User: How does this starting antibody Fv sit on its target, transmembrane protein 256 from Gnathostomata?

Target: MAAVVFRRVAGLSGALAVGLGAYGAHGFRRSDRDEYLKELFETANKYHFLHSLALLGVPHCRKPLLAGSLLTSGMVMFCGALYYQAVTGDPVFTRAAPFGGTMLIVGWAAMAL

Starting design: VH: QVQLVQSGAEVKKPGSSVKVSCKASGGSLLFERISWVRQAPGQGLEWMGWILPILGLTNYAQKFQGRVIITADESSNTAYMELNSLKSEDTAVYYCAKPRVYVRSPSTGSTKYYLKIWGQGTMVTVSS VL: DIVLTQTPLSLPVSLGDQASISCRSSQSLDDSDGNTALHWYLQKPGQSPKLLIYKVSNRASGVPDRFSGSGSGTDFTLKISRVEAEDLGVYFCSQSYDYYTLTFGAGTKLELK

Modelled complex:
């Protein structure tokens, strides 16, 4: 059950990461914004793609529900906050990024158990 | 460099609607917050609202709430401003403008903007 | 809504005069990080408005150094050290303090006596 769920989440999230990366390269990078916002989008996209790949490994760990849930939730919080600020300029969710990052760290550690 | 080219002048009757177009060349509007600003003859500038096309997110000035609809078409790289229930007071030049968005502090800073690139303007005349 | 009050509304000058235009905001435009959202536009006769000064005191590309902006909080000033014929037109202050809205002052017409 958990293995199928996280494989499907990984596939859908990975496809979305590729799509957002393509829009970033073709349009967002050329927009008239501070370089910081452009870098923020690229960082969000990189972490989004890397952690989509990490979810493919979740079925192979001892505690797939724990690792998968932490990685998925952390990815949504971290990448979502960064994407939102990059696109809209509104930093309203930026304070959530450190909590998302912490969940990703703990999720990776859980894969090692 | 991005350029904004607007549709031609229009003459409308009171009670009708007008839809002004703003086409970008040299860059995509998809990620740009496009503003609409009008100027009645001999008067100052009035900000009407903006659209962020990627999200379809809009914000309208209170004066125009309920009468203005700002849209964008990604395939044609064009933003639109529609003003309904036209009155003689709506006779004005209508401008679209593209911003520069900036951040003071990466960690805690608010985002601000100013209107960097302006279209040539579209005269809309409302007369009976 | 943040109201911007410009004074004077009409400023007759002779060429070579010093000119000063005031913009007063209904609330402080200062940010906690010093990023003040007050901008100036010039509209020459028969033309679209063009950016003149951004972020209180920064001259836009191609703007001569005879133009200077200053101020903080609620009070802002645009100065022209020596007025030239090409400077005639209407000057507007503008604010973008809350990210979502943008307002303009009523304008100041700089004209020959």
């Amino acid at each position: 059950m958990a293995a199928v769920v996280f494989r499907r989440v990984a596939g859908l999230s990975g496809a979305l990461a590729v799509g957002l990366g393509a829009y970033g390269a073709h349009g967002f990078r050329r927009s008239d914004r501070d370089e910081y916002l452009k870098e923020l989008f690229e960082t969000a996209n990189k972490y989004h793609f890397l952690h989509s790949l990490a979810l493919l490994g979740v079925p192979h760990c001892r505690k797939p529900l724990l690792a998968g849930s932490l990685l998925t939730s952390g990815m949504v919080m971290f990448c979502g906050a960064l994407y939102y600020q990059a696109v809209t300029g509104d930093p309203v969710f930026t304070r959530a990024a450190p909590f998302g990052g912490t969940m990703l760290i703990v999720g990776w550690a859980a894969m090692a158990l | 460099q991005v350029q904004l080219v607007q549709s031609g002048a229009e003459v409308k009757k009171p009670g009708s609607s007008v839809k002004v177009s703003c086409k970008a060349s040299g860059g995509s509007l998809l990620f740009e917050r496009i503003s609409w600003v009008r100027q009645a003859p001999g008067q100052g500038l009035e900000w009407m609202g903006w659209i962020l096309p990627i999200l379809g997110l809009t914000n309208y000035a209170q004066k125009f709430q309920g009468r203005v609809i700002i849209t964008a078409d990604e395939s044609s790289n064009t933003a639109y401003m529609e003003l309904n229930s036209l009155k003689s007071e709506d006779t004005a030049v209508y401008y679209c403008a593209k911003p520069r968005v900036y951040v003071r502090s990466p960690s805690t800073g608010s985002t601000k903007y100013y209107l960097k690139i302006w279209g040539q303007g579209t005269m809309v005349t409302v007369s009976s | 809504d943040i109201v911007l009050t410009q004074t004077p509304l009409s400023l007759p000058v002779s060429l070579g005069d010093q000119a000063s235009i005031s913009c007063r905001s209904s609330q402080s435009l200062d940010d906690s990080d010093g990023n003040t959202a007050l901008h100036w536009y010039l509209q020459k006769p028969g033309q679209s408005p063009k950016l003149l000064i951004y972020k209180v005191s920064n001259r836009a590309s191609g703007v001569p150094d005879r133009f200077s902006g200053s101020g903080s909080g609620t009070d802002f000033t645009l100065k022209i050290s020596r007025v030239e014929a090409e400077d005639l037109g209407v000057y507007f202050c503008s604010q973008s303090y809350d990210y979502y809205t943008l307002t303009f002052g009523a304008g100041t017409k700089l004209e020959l006596k």

Advisor: All structures and binding outcomes here are computed, not measured. Numbering is sequential along each chain, and binder residues are marked heavy or light.

Heavy CDR-H3 follows the target's D32–D34 loop, with salt bridges from heavy K98, R100 and K116. Heavy F31 rests against target Y23, G27 and F28. Heavy L52 covers target V87 and T88, while light Y99 and Y100 hydrogen-bond to the target's T88–D90 stretch.

User: What does heavy L30N + light Y100I do?

Advisor: It is predicted to bind worse. Heavy L30 lies against target Y23, and light Y100 hydrogen-bonds to target D90, which isoleucine's side chain cannot do. The variant has no reliable pose, so its contacts are unknown.

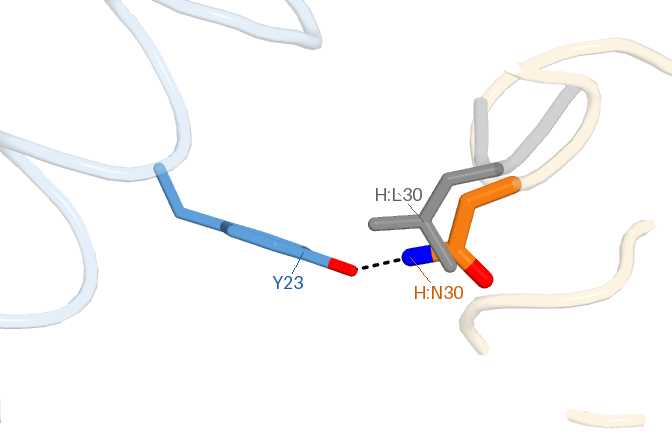
Heavy L30N beside target Y23, with the old side chain gray, the new one orange and target residues blue. Dashes in these pictures mark polar contacts in a single prediction; the text follows the consensus of the predictions, so the two can differ.

User: And heavy F31R + S107N?

Advisor: The calculation disfavors it. Arginine may suit the largely nonpolar patch at target Y23, G27 and F28 poorly, while heavy S107 only grazes target T94. With the pose uncertain, neither replacement can be blamed.

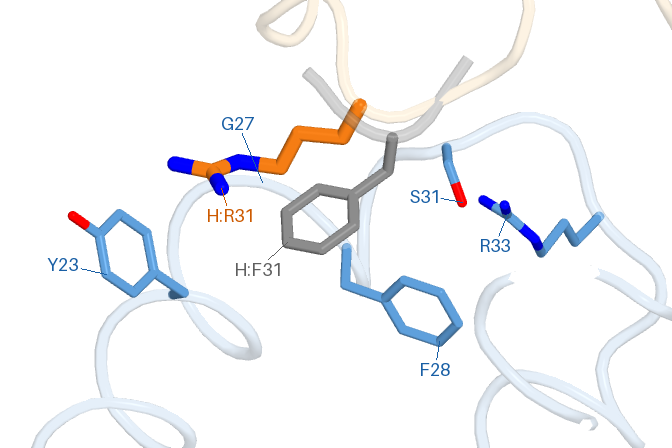
Heavy F31R, overlaid on the earlier pose, near target Y23, G27 and F28.

User: What about heavy L52P + light Y100D?

Advisor: The modelled interaction gets much weaker. No dependable pose emerges, but proline could distort the loop covering target V87 and T88, and aspartate could repel target D90.

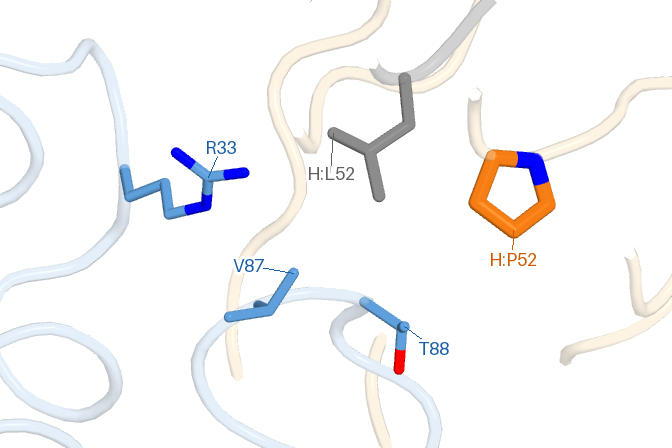
Heavy L52P near target V87 and T88.

User: How does heavy R100Y + S110K fare?

Advisor: The predicted effect is positive, making this the current lead. Heavy Y100 gives up arginine's salt bridges to target D32 and D34, but lies along D32–D34 and hydrogen-bonds to the backbone there. Heavy position 110 makes no lasting contact either way. The ring's fit may outweigh the lost charge pairing, though the replacements are not separated.

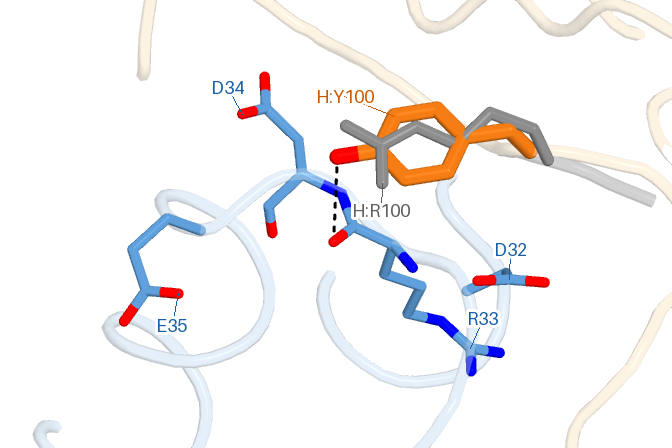
Heavy R100Y beside target D32, R33 and D34.

User: What happens with heavy F31W + E32R?

Advisor: It is predicted to be severely damaging. Heavy E32 touches target S31 and hydrogen-bonds to the backbone of D32, despite their like charges. Arginine might disrupt that, or tryptophan might crowd target Y23 and F28, but the pose is too uncertain to tell.

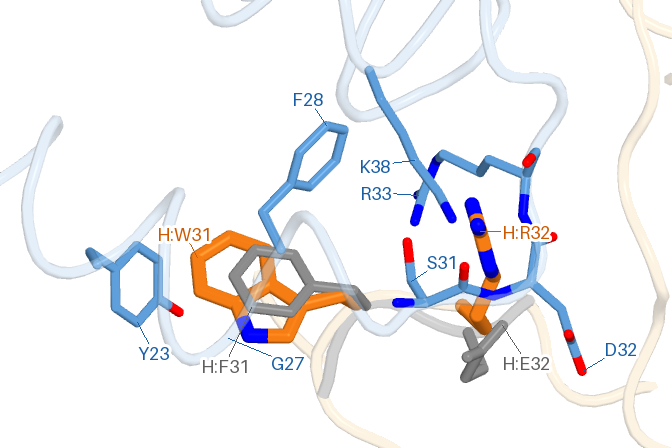
Heavy F31W + E32R, overlaid on the earlier pose, near target Y23, F28, S31 and D32.

User: And heavy R33F alone?

Advisor: The modelled interaction gets stronger, and the current lead now includes it. The arginine has no stable contact, whereas phenylalanine settles against target T88, probably covering its methyl group. Heavy V101 and T111 also reach target L37, and the heavy G109 backbone hydrogen-bonds to target Q85.

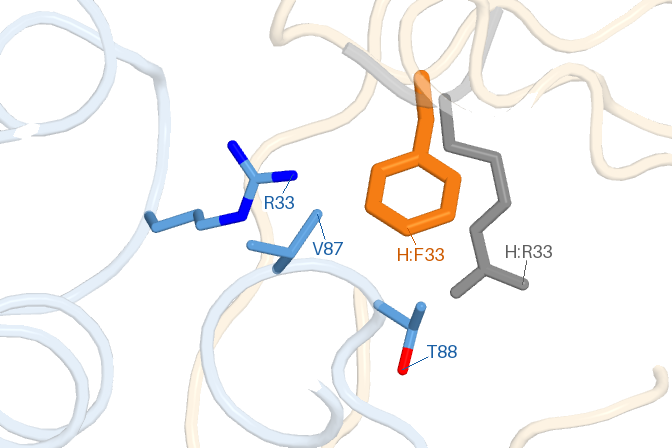
Heavy R33F near target V87 and T88.

User: What about heavy L57F + P99N + P106K?

Advisor: The calculation favors the trio, which joins the current lead. Heavy F57 sits firmly against target Y84 and T88, which leucine only brushes. Heavy position 99 still skims target D32, position 106 still meets target Y36, and light Y100 loses some contact with target D90. The larger ring is a plausible but unisolated cause.

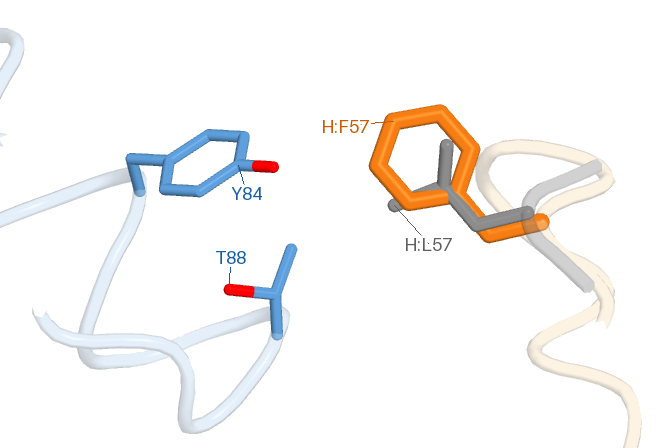
Heavy L57F beside target Y84 and T88.

User: How does heavy G109D + T111N do?

Advisor: The predicted effect is negative. Heavy D109 loses glycine's backbone hydrogen bond to target Q85 and merely grazes P91. Heavy N111 keeps the bond to target G89 but leaves L37, perhaps for lack of threonine's methyl group. Light Y99 also loses its bond to target T88.

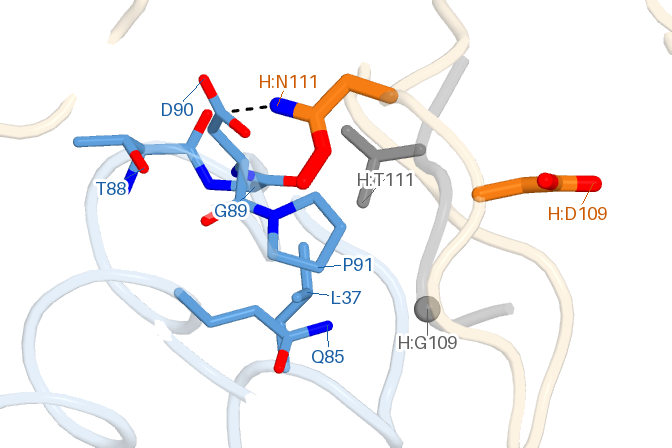
Heavy G109D + T111N near target L37, Q85, G89 and P91.

User: What does light Y99F do?

Advisor: This variant is predicted to bind worse. Without the hydroxyl, the hydrogen bond to target T88's backbone disappears, along with the contact to G89. A polar group probably suits this exposed stretch of backbone.

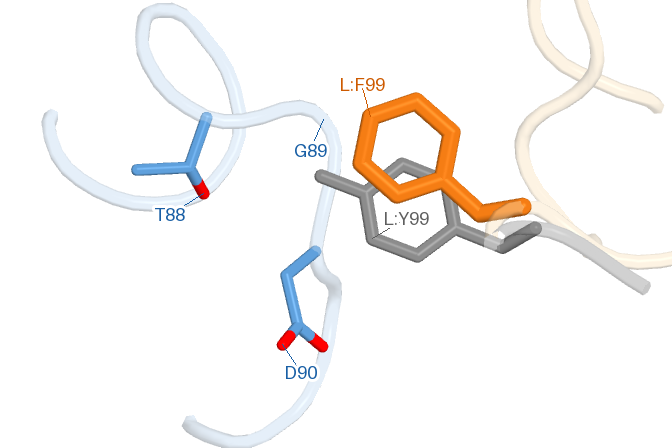
Light Y99F near target T88, G89 and D90.

User: And heavy I54F + V103T + K116D?

Advisor: The calculation strongly disfavors it. Heavy F54 makes fuller contact with target Y23 and V87, and heavy T103 keeps the backbone bond to target D34, though lying less closely against it. Heavy D116 turns a salt bridge with target D32 into a like-charge encounter, the likeliest culprit.

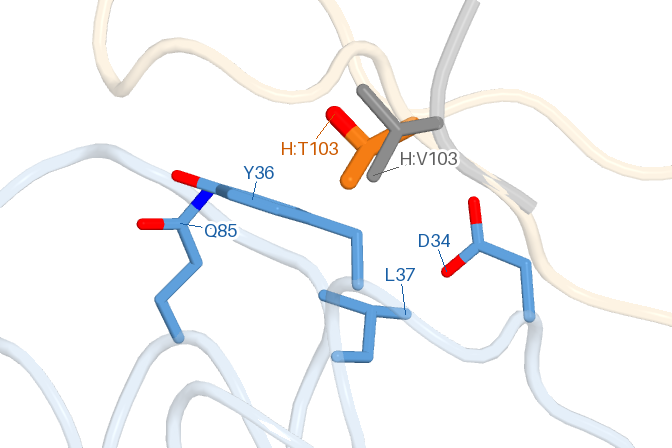
Heavy V103T near target D34, Y36 and L37.

User: What about heavy Y102E + V103L?

Advisor: The modelled interaction weakens. Heavy E102 puts a negative charge against target D34, where tyrosine offers a neutral ring. Heavy L103 keeps its backbone bond but loses close contact with target D34 and L37. Either could outweigh the bond heavy Y100 gains to target D34's backbone.

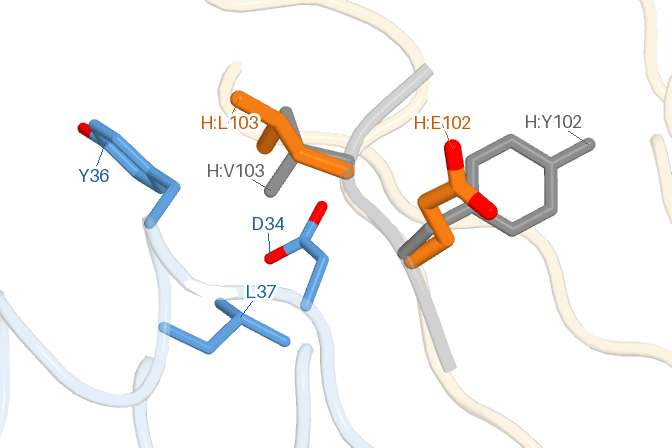
Heavy Y102E + V103L near target D34, Y36 and L37.

User: How does heavy F31L + Y100N fare?

Advisor: Predicted binding is far worse. Heavy L31 retains phenylalanine's contacts. Heavy N100 hydrogen-bonds to target D32 but no longer covers R33 and D34, suggesting it is too small. Heavy L55 also leaves target V87.

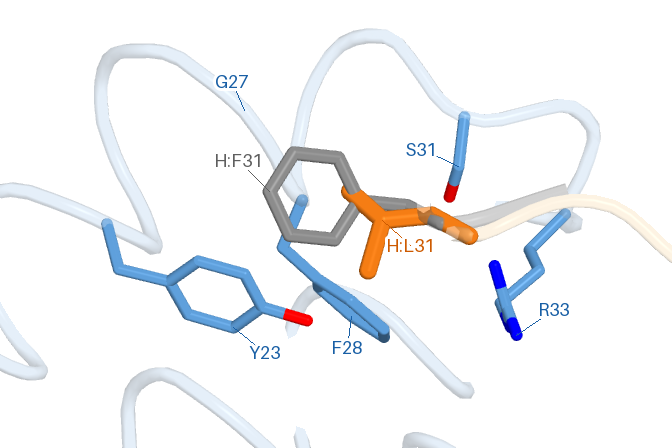
Heavy F31L near target Y23, G27 and F28.

User: And heavy F31L + light Y99K + light Y100H?

Advisor: It is predicted to be tolerated, with little change, so the current lead stays. Heavy L31 again keeps its contacts, and heavy L55 again leaves target V87. Light K99 and H100 lose the hydrogen bonds to target T88 and D90, so those appear dispensable in this combination. The result also points to heavy Y100N as the previous variant's main problem.

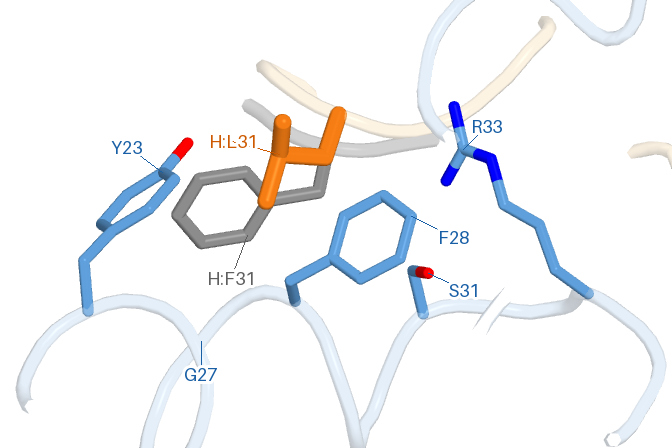
Heavy F31L beside target Y23, F28 and R33.

User: What happens with heavy F33L + T108S?

Advisor: The predicted effect is strongly negative. Heavy L33 fails to hold target T88, and heavy S108 loses a faint contact with target P91. Since phenylalanine helps on its own at heavy position 33, losing that ring probably matters more.

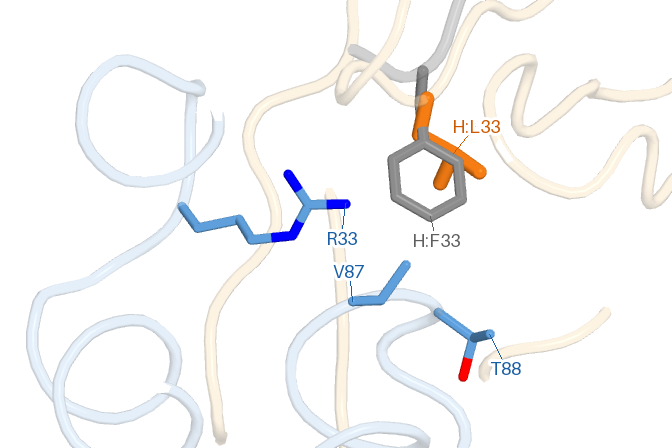
Heavy F33L near target V87 and T88.

User: What about heavy V103T + K112G?

Advisor: The pair is predicted to be advantageous and enters the current lead. Heavy T103 adds a side-chain hydrogen bond to target D34 and keeps Y36, though not L37. Heavy position 112 has no lasting contact either way, and light Y99 gains contact with target T88. A hydroxyl suits aspartate, but glycine might also help by relaxing the loop.

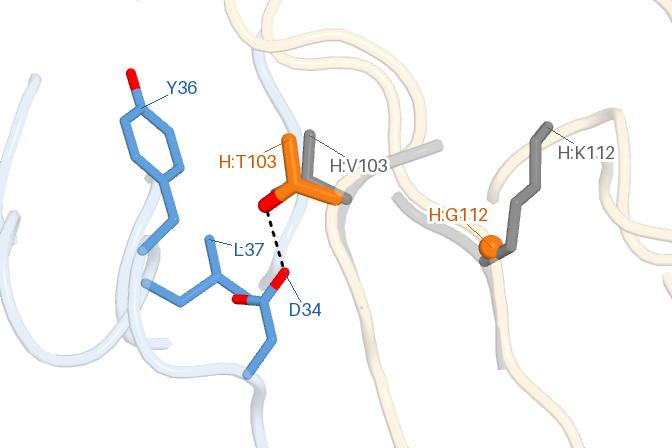
Heavy V103T + K112G near target D34, Y36 and L37.

User: And heavy K116H + light Y99H?

Advisor: The modelled interaction is essentially unchanged, and the current lead stands. Heavy H116 trades the salt bridge with target D32 for a hydrogen bond. Light H99 keeps only the contact with target G89. Both remain polar, which may soften the losses.

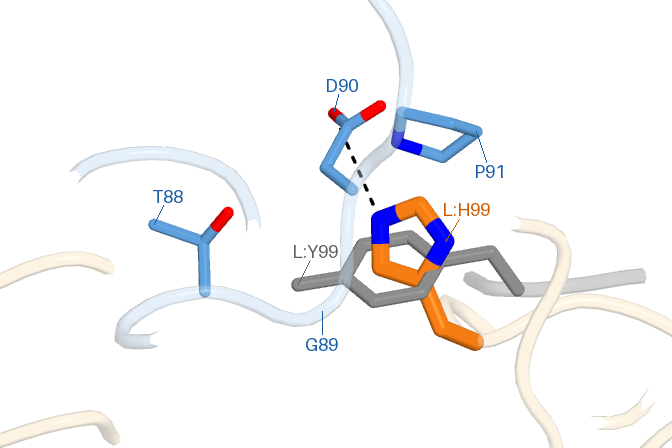
Light Y99H near target T88, G89 and D90.

User: How does heavy V101W + G109L do?

Advisor: It is predicted to be damaging. Heavy W101 preserves the backbone bonds to target D32 and D34, and heavy L109 reaches target P91 and T94 more fully than glycine. These contacts do not explain the decline.

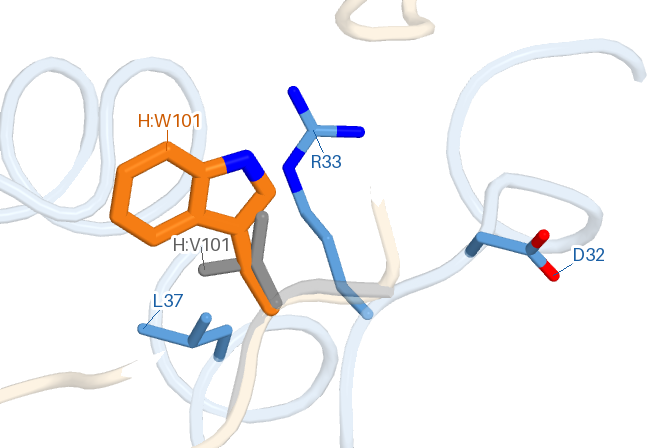
Heavy V101W near target D32, R33 and L37.

User: Which design comes out best overall?

Advisor: It carries heavy R33F + L57F + P99N + R100Y + V103T + P106K + S110K + K112G, with the light chain unchanged. It is predicted to bind far better than the start, with a confidently modelled interface.

Final design: VH: QVQLVQSGAEVKKPGSSVKVSCKASGGSLLFEFISWVRQAPGQGLEWMGWILPILGFTNYAQKFQGRVIITADESSNTAYMELNSLKSEDTAVYYCAKNYVYTRSKSTGKTGYYLKIWGQGTMVTVSS VL: DIVLTQTPLSLPVSLGDQASISCRSSQSLDDSDGNTALHWYLQKPGQSPKLLIYKVSNRASGVPDRFSGSGSGTDFTLKISRVEAEDLGVYFCSQSYDYYTLTFGAGTKLELK

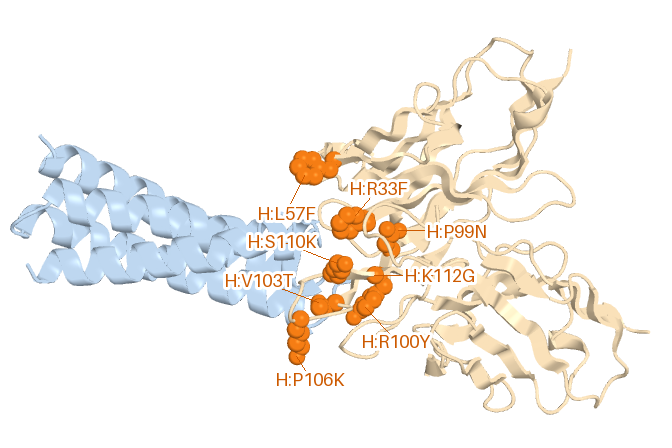
The whole final complex, with the target pale blue, the binder pale orange and changed side chains as orange spheres.

User: What does this target want from a binder?

Advisor: Along target D32–D34, the predictions favor backbone pairing through heavy 101 and 103, tyrosine at heavy 100 and 102, and threonine at heavy 103. Heavy K98 and K116 complement target D32, with histidine apparently acceptable at 116.

Around target Y84, V87 and T88, they favor phenylalanine at heavy 33 and 57, alongside heavy L52. The patch at target Y23, G27 and F28 suits phenylalanine or leucine at heavy 31. Light 99 seems to prefer a side chain with a polar group.

They disfavor variants that add acidic residues near target D32, D34 or D90, shrink the rings at heavy 33 or 100, or replace heavy G109. Most of these preferences are inferred from combined replacements; only heavy R33F and light Y99F are assessed alone.